Substitutions in a minibinder against an Mth938-like domain-containing protein

The target was an Mth938-like domain-containing protein: MSFSEDERHLPGRFAIDAYGDGGFRFGDLSHRGSLLALPSGMWAWRCGSPTDLDAAAFERVLQEAEAIDTLLIGTGADLAPLKRDLRQALREAGMVVEVMATGAAARTWNVLIAEERRVAAALLAVA

The starting design was a minibinder of 64 residues: MDRFSPEVLAKIIEAGGSLSLRILGMIFRRFERQNARRFREQGATPDEIGLAFAEWLRENFGRR

A model of the two together, with the target as the first chain:
Amino acid sequence: MSFSEDERHLPGRFAIDAYGDGGFRFGDLSHRGSLLALPSGMWAWRCGSPTDLDAAAFERVLQEAEAIDTLLIGTGADLAPLKRDLRQALREAGMVVEVMATGAAARTWNVLIAEERRVAAALLAVA
Amino acid sequence: MDRFSPEVLAKIIEAGGSLSLRILGMIFRRFERQNARRFREQGATPDEIGLAFAEWLRENFGRR
């Protein structure tokens, strides 16, 4: 899929086989950096820390919100709060927002895609 | 998540770490479905199933 030639994107939804060292493994790939797992596939995500989480960071998530019931947000090694305006915007788009540490989010993603749930995950990379 | 004794529910919540009760419920439904034949054959009570779930969470969600 080539939505934009400047963005890394793997069509399809894949289980996350490993995380850490600043990245994730899925679909026989080692991905460096943070990750968006969306109905349209696995996308590179440019956020590196909870302070980067603003509306612009979730633009693609919001574009696909009609296909998403549950949005998992992995905020890094530990749970971090979302800004109030951001959480509200995501909820107004019709998604239930679940915020947790990245490891928990990745494992929850694996469970929920196996159940063919309408789930997306926005995952900050961890060391 | 209403069918467990308070003690078993507390163990599930502790094992779940940062997971919300909503997420724990969704994960539990898959866990229960995947193990339904086994629990039926064992005659497992709700609390026994809940304890098995808590141990499974520790093994699969205990890593960060």
């Amino acid at each position: 899929m080539s939505f934009s030639e400047d963005e890394r994107h793997l069509p399809g939804r894949f289980a996350i086989d490993a995380y850490g060292d600043g990245g994730f493994r899925f679909g026989d790939l080692s991905h460096r950096g943070s990750l968006l797992a969306l109905p349209s596939g696995m996308w590179a995500w440019r956020c590196g820390s909870p302070t980067d989480l603003d509306a612009a960071a979730f633009e693609r998530v919001l574009q696909e919100a009609e296909a998403i019931d549950t949005l998992l947000i992995g905020t890094g090694a530990d749970l971090a709060p979302l800004k109030r305006d951001l959480r509200q915007a995501l909820r107004e788009a019709g998604m239930v927002v679940e915020v947790m540490a990245t490891g928990a989010a990745a494992r929850t993603w694996n469970v929920l895609i196996a159940e063919e749930r309408r789930v997306a995950a926005a995952l900050l990379a961890v060391a | 998540m209403d069918r467990f004794s308070p003690e078993v529910l507390a163990k599930i919540i502790e094992a779940g770490g940062s997971l919300s009760l909503r997420i724990l419920g969704m994960i539990f439904r898959r866990f229960e479905r995947q193990n339904a034949r086994r629990f039926r054959e064992q005659g497992a009570t709700p609390d026994e199933i809940g304890l098995a779930f808590a141990e499974w969470l520790r093994e699969n969600f205990g890593r960060r």

All structures and binding outcomes below were computed, not measured.

There was reason to expect that Leu19→Asp made binding to the target much weaker. In a binder loop, Leu19 had rested against the target's Met100, and with aspartate the binder could not be placed reliably. A charged group was probably a poor partner for that nonpolar side chain.

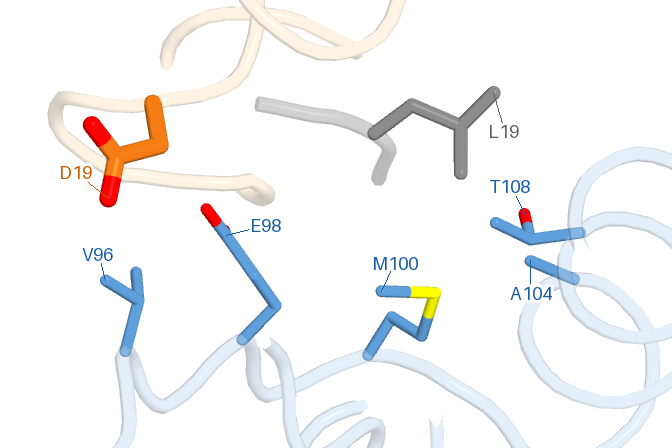
Leu19→Asp laid onto the earlier pose near target Met100, with the old side chain gray, the new one orange and target residues blue. Here and below, any dashes link polar atoms that lie close in one sampled model; the text counts only contacts that most of the models share.

By the model's reckoning, the Ser20→Arg/Arg63→Trp/Arg64→Pro mutant was a far weaker binder than the starting design. In the binder's loops, Ser20 had hydrogen-bonded to target Glu98, Arg63 had lain near target Arg107, and Arg64 had formed a salt bridge with target Asp78 and hydrogen bonds to Tyr19 and Ala77. No dependable pose remained, and the loss could not be assigned to any one substitution.

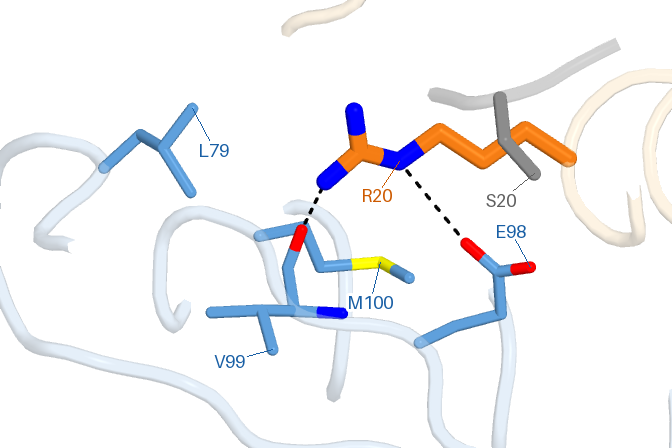
Ser20→Arg beside target Leu79, Glu98, Val99 and Met100.

Predicted affinity after Gln34→Val improved, and this became the best design so far. Neither residue, in the binder's second helix, made lasting contact with the target, so the contacts did not explain the gain.

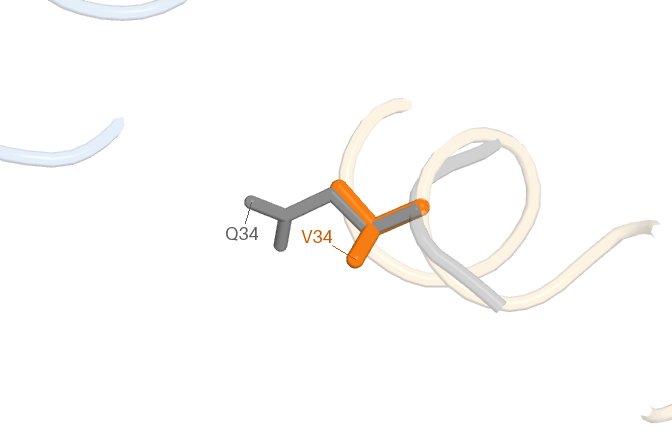
Gln34→Val, with no target residue close enough to draw.

The complex bearing Ser20→Asn/Arg29→Gln/Arg63→Tyr was predicted to be much looser than that of the best design so far. The binder's Asn20 kept the hydrogen bond to target Glu98, Gln29 replaced a like-charge approach to target Arg117 with a hydrogen bond, and position 63 had no steady partner before or after. These seemingly harmless changes left the loss unexplained.

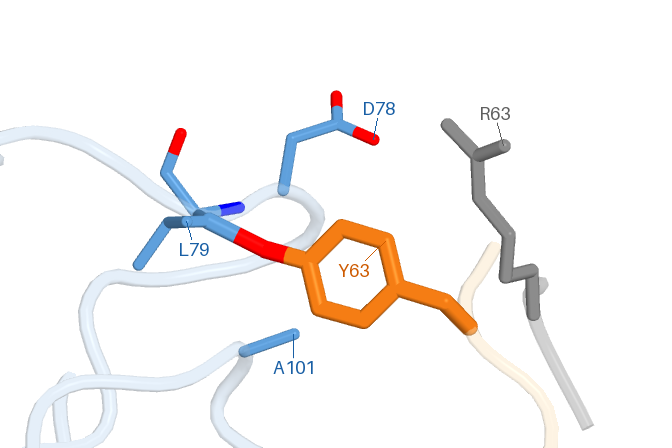
Arg63→Tyr near target Asp78, Leu79 and Ala101, with the old binder laid onto the new pose.

Modelled with the target, the Ile23→Ser mutant seemed a much weaker binder. From the binder's second helix, Ile23 had packed against target Glu98 and Thr108, whereas the mutant found no convincing placement. Small, polar serine presumably could not fill the same space.

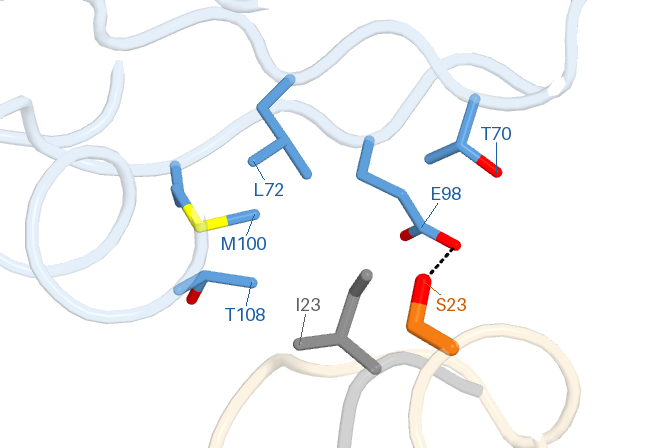
Ile23→Ser among target Leu72, Glu98, Met100 and Thr108.

What Leu19→Phe did, in the prediction, was reduce binding sharply. The ring kept the contact with target Met100 and also reached Ala104. Touching more of the target was therefore no guarantee of improvement, and the site may have suited leucine's shape better than a rigid ring.

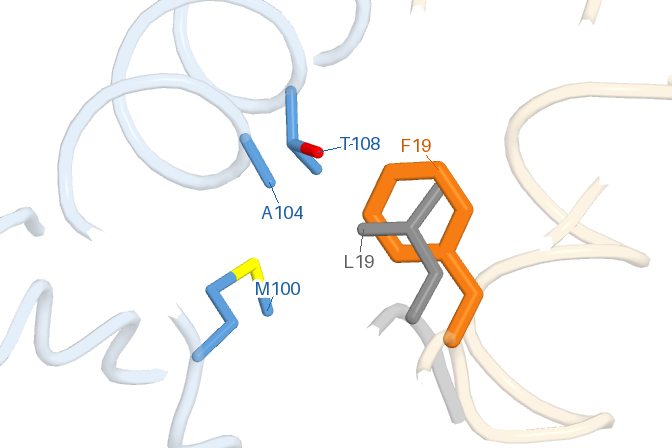
Leu19→Phe beside target Met100, Ala104 and Thr108.

Ser18→Phe/Arg22→Glu/Arg30→Lys was expected to weaken binding greatly. The binder's Ser18 had only grazed target Met100, but Arg22 had formed a salt bridge with target Glu98 while contacting Thr70 and Val96, and Arg30 had paired with target Glu115. The mutant had no reliable pose. Repulsion between the new Glu22 and target Glu98 was a plausible cause, though it was not tested alone.

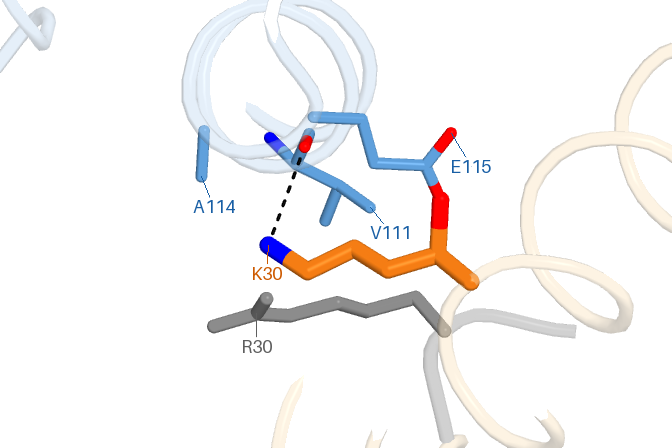
Arg30→Lys beside target Val111, Ala114 and Glu115.

The model judged Arg22→Lys/Ile23→Arg/Ile27→Met a far weaker binder than the best design so far. This stretch of the second helix had met the target at Glu98, at Thr108 and, through Ile27, at Val111, and its placement now became uncertain. Putting a charge where Ile23 had packed may have been costly, but the other substitutions could have contributed.

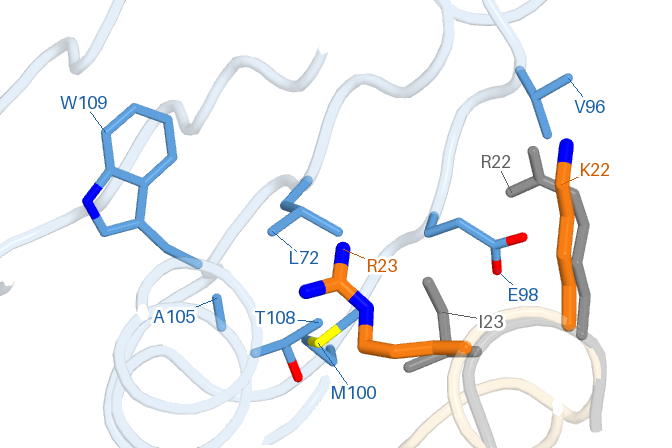
Ile23→Arg and Arg22→Lys laid onto the earlier pose near target Val96, Glu98, Met100 and Thr108.

Computed affinity after Met26→Val fell steeply. Like methionine, valine in the second helix touched target Leu112 and Arg117, but the binder's Phe61 lost its packing against target Thr108. A short, β-branched side chain might have shifted how the binder sat.

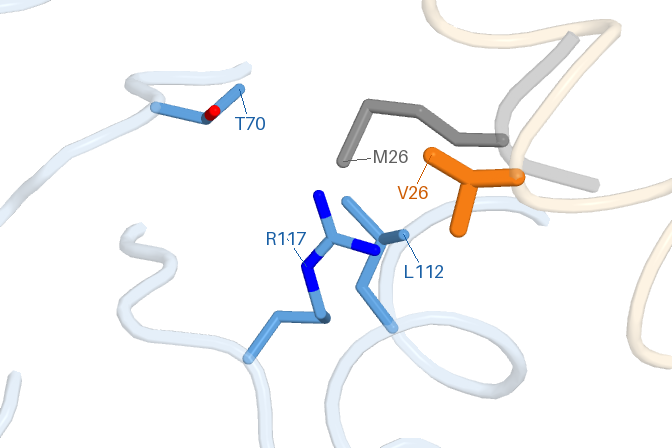
Met26→Val beside target Thr70, Leu112 and Arg117.

The modelled complex bearing Arg63→Lys was about as tight as that of the best design so far. This loop position kept its positive charge and still had no steady target contact. The substitution was not carried forward.

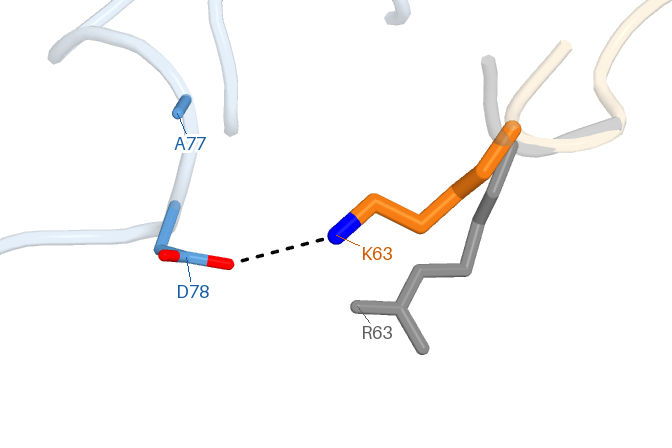
Arg63→Lys near target Ala77 and Asp78.

Once modelled, the Leu19→His mutant appeared to be a weaker binder. Histidine stayed against target Met100 and added a hydrogen bond to Thr108, which apparently did not make up for losing leucine's nonpolar fit. The penalty was smaller than with aspartate or phenylalanine.

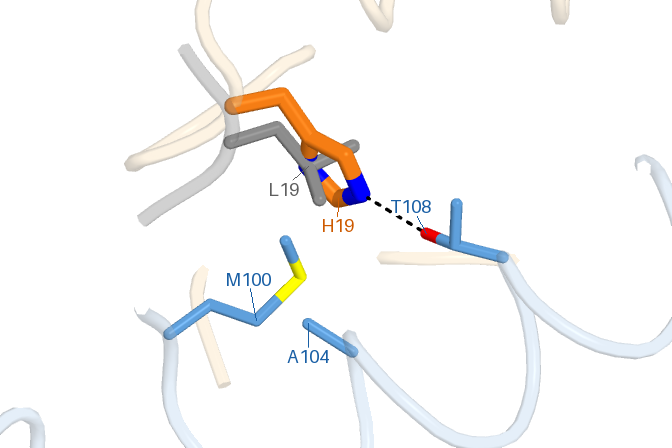
Leu19→His beside target Met100, Ala104 and Thr108.

The predicted effect of Met26→Arg was a large drop in binding. Arginine still touched target Leu112, and it gained a salt bridge with Glu116 and a hydrogen bond to Thr70. Meanwhile, packing against target Arg117 disappeared and the binder's Arg22 lost its own bond to Thr70. The new charge may have disturbed its positive neighbours on both chains.

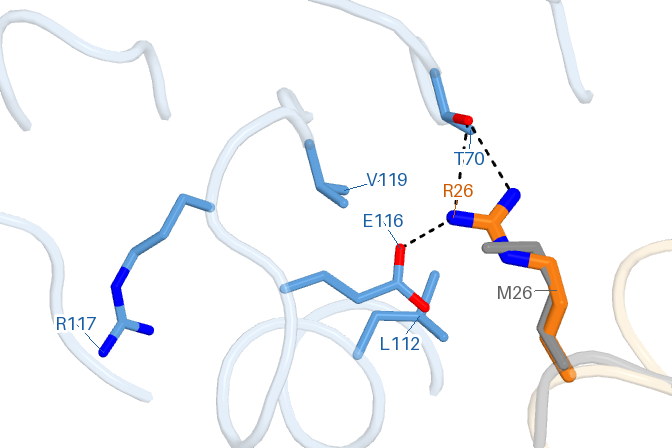
Met26→Arg among target Thr70, Leu112, Glu116 and Arg117.

There was reason to expect that Arg30→His strengthened binding, and it joined Val34 in the best design so far. In the second helix, histidine preserved the packing against target Val111 and Glu115, with a hydrogen bond to Glu115 replacing the salt bridge. A compact polar residue may have sufficed because the binder's Arg33 also paired with that glutamate.

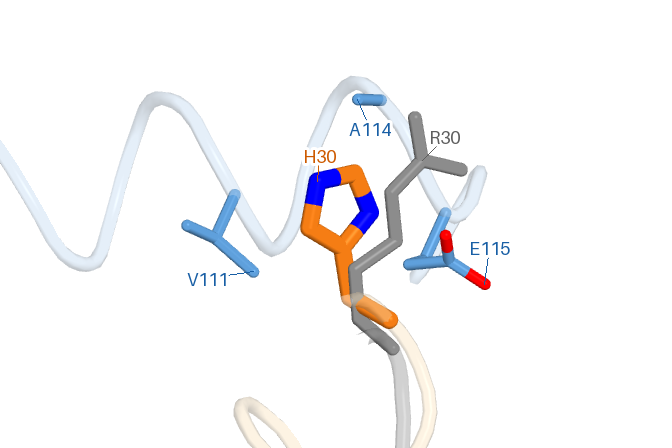
Arg30→His beside target Val111, Ala114 and Glu115.

By the model's reckoning, Met26→Asp bound more weakly than the best design so far. Aspartate touched target Leu112 and formed a salt bridge with Arg117, but the binder's Arg22 again lost its hydrogen bond to target Thr70. Both charges had now fared poorly here despite new salt bridges, suggesting a preference for nonpolar packing.

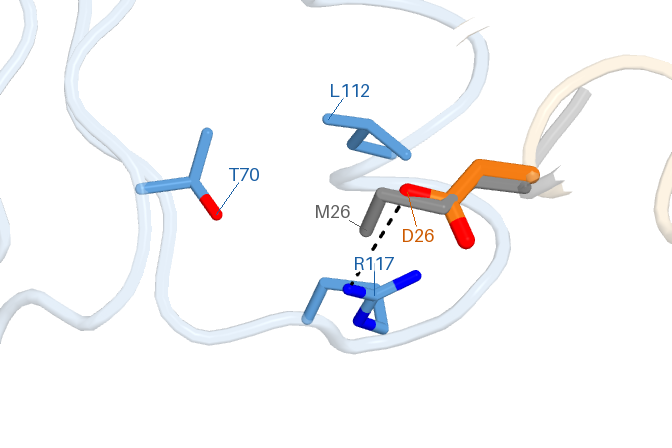
Met26→Asp beside target Thr70, Leu112 and Arg117.

Predicted affinity after Ser18→Thr/Arg29→His/Phe61→Trp improved, and all three substitutions were carried forward. The binder's Thr18 settled against target Leu79, while His29 removed the like-charge approach to target Arg117 and merely brushed Glu115. In the third helix, Phe61 had lain against target Arg107 and Thr108. Tryptophan covered target Ala104, Arg107 and Val111 and hydrogen-bonded to Thr108 and the Ala104 backbone. Its larger ring and NH donor offered a plausible explanation, but no mutant isolated its share of the gain.

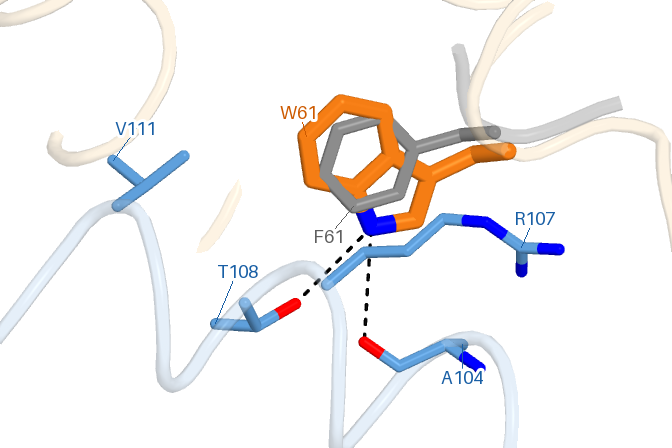
Phe61→Trp among target Ala104, Arg107, Thr108 and Val111.

The complex bearing Met26→Trp/His29→Lys/His30→Tyr was computed to be looser than that of the best design so far. The binder's Trp26 kept methionine's partners, Lys29 put a positive charge back near target Arg117, and Tyr30 reached target Ala114 but gave up the hydrogen bond to Glu115. Binder Arg33 also stopped packing against that glutamate. Added bulk, repulsion and the lost contacts could each have mattered.

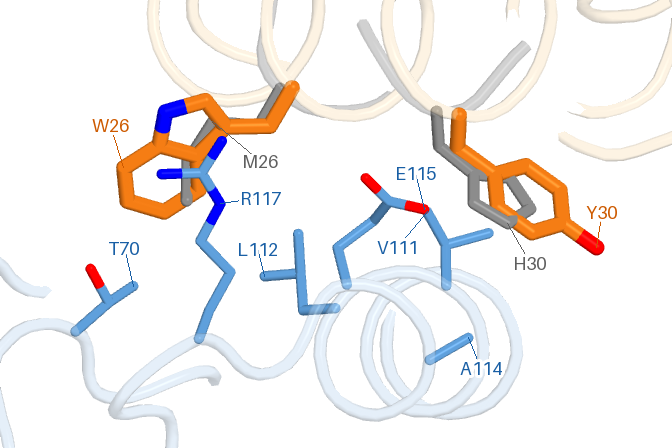
Met26→Trp and His30→Tyr near target Val111, Leu112, Glu115 and Arg117.

Modelled with the target, the Met26→Leu mutant seemed about as good a binder as before, and methionine was retained. Leucine kept the contact with target Leu112 but not with Arg117, suggesting that a well-fitting aliphatic side chain mattered more than reaching the arginine.

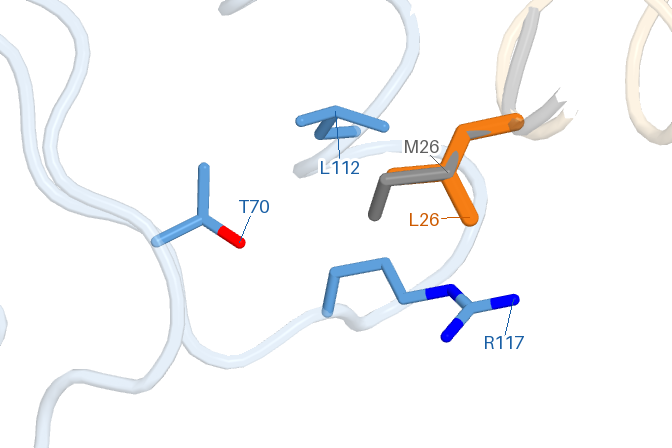
Met26→Leu beside target Thr70, Leu112 and Arg117.

What Thr18→Phe/Ser20→Asn/Met26→Tyr did was greatly reduce predicted binding. The binder's Phe18 left target Leu79 and only skimmed Ala104. Asn20 and Tyr26 kept their predecessors' partners, but binder Arg22 lost its hydrogen bond to target Thr70. Asn20 had now appeared in two large losses, although never alone, so its role remained uncertain.

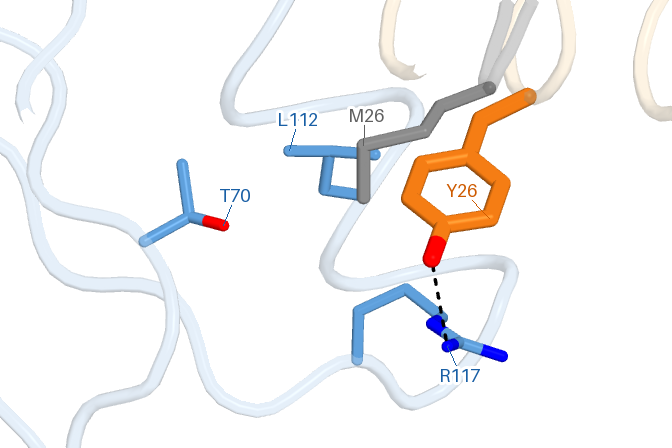
Met26→Tyr beside target Thr70, Leu112 and Arg117.

The best design overall carried Ser18→Thr/Arg29→His/Arg30→His/Gln34→Val/Phe61→Trp. It was predicted to bind far better than the starting design, and its interface was modelled with confidence.

Its sequence was: MDRFSPEVLAKIIEAGGTLSLRILGMIFHHFERVNARRFREQGATPDEIGLAFAEWLRENWGRR

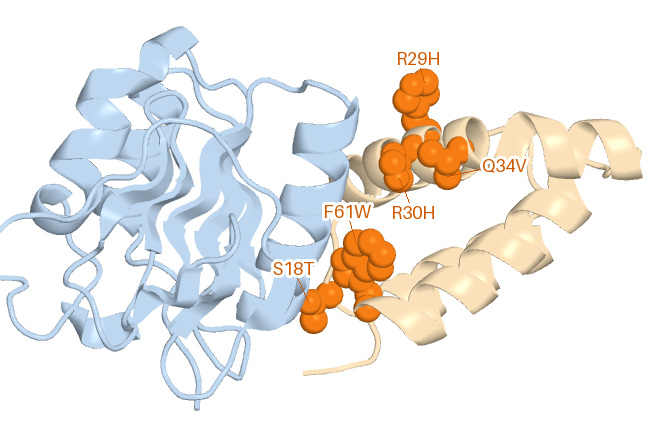
The whole final complex, with the target pale blue, the binder pale orange and side chains that differ from the start as orange spheres.

The predictions favored a binder with an aliphatic centre: Leu19 against target Met100, Ile23 against target Glu98 and Thr108, and methionine or leucine at 26 against target Leu112. Around it, the favored design supplied polar partners for the target's acids, with Ser20 and Arg22 meeting Glu98, His30 and Arg33 meeting Glu115, and Arg64 meeting Asp78. Of these polar residues, only His30 was tested alone. The binder's Thr18, His29 and Trp61 were favored as a group, with the tryptophan lying along the target's helix, and Val34 helped for reasons the contacts did not reveal.

The predictions argued against charged or aromatic residues at binder position 19, serine at 23, and valine or either charge at 26. More tentatively, they discouraged placing positive charge near target Arg117 or disturbing the bond from binder Arg22 to target Thr70. At positions 19 and 26, an extra hydrogen bond or salt bridge never made up for replacing a nonpolar side chain that fitted.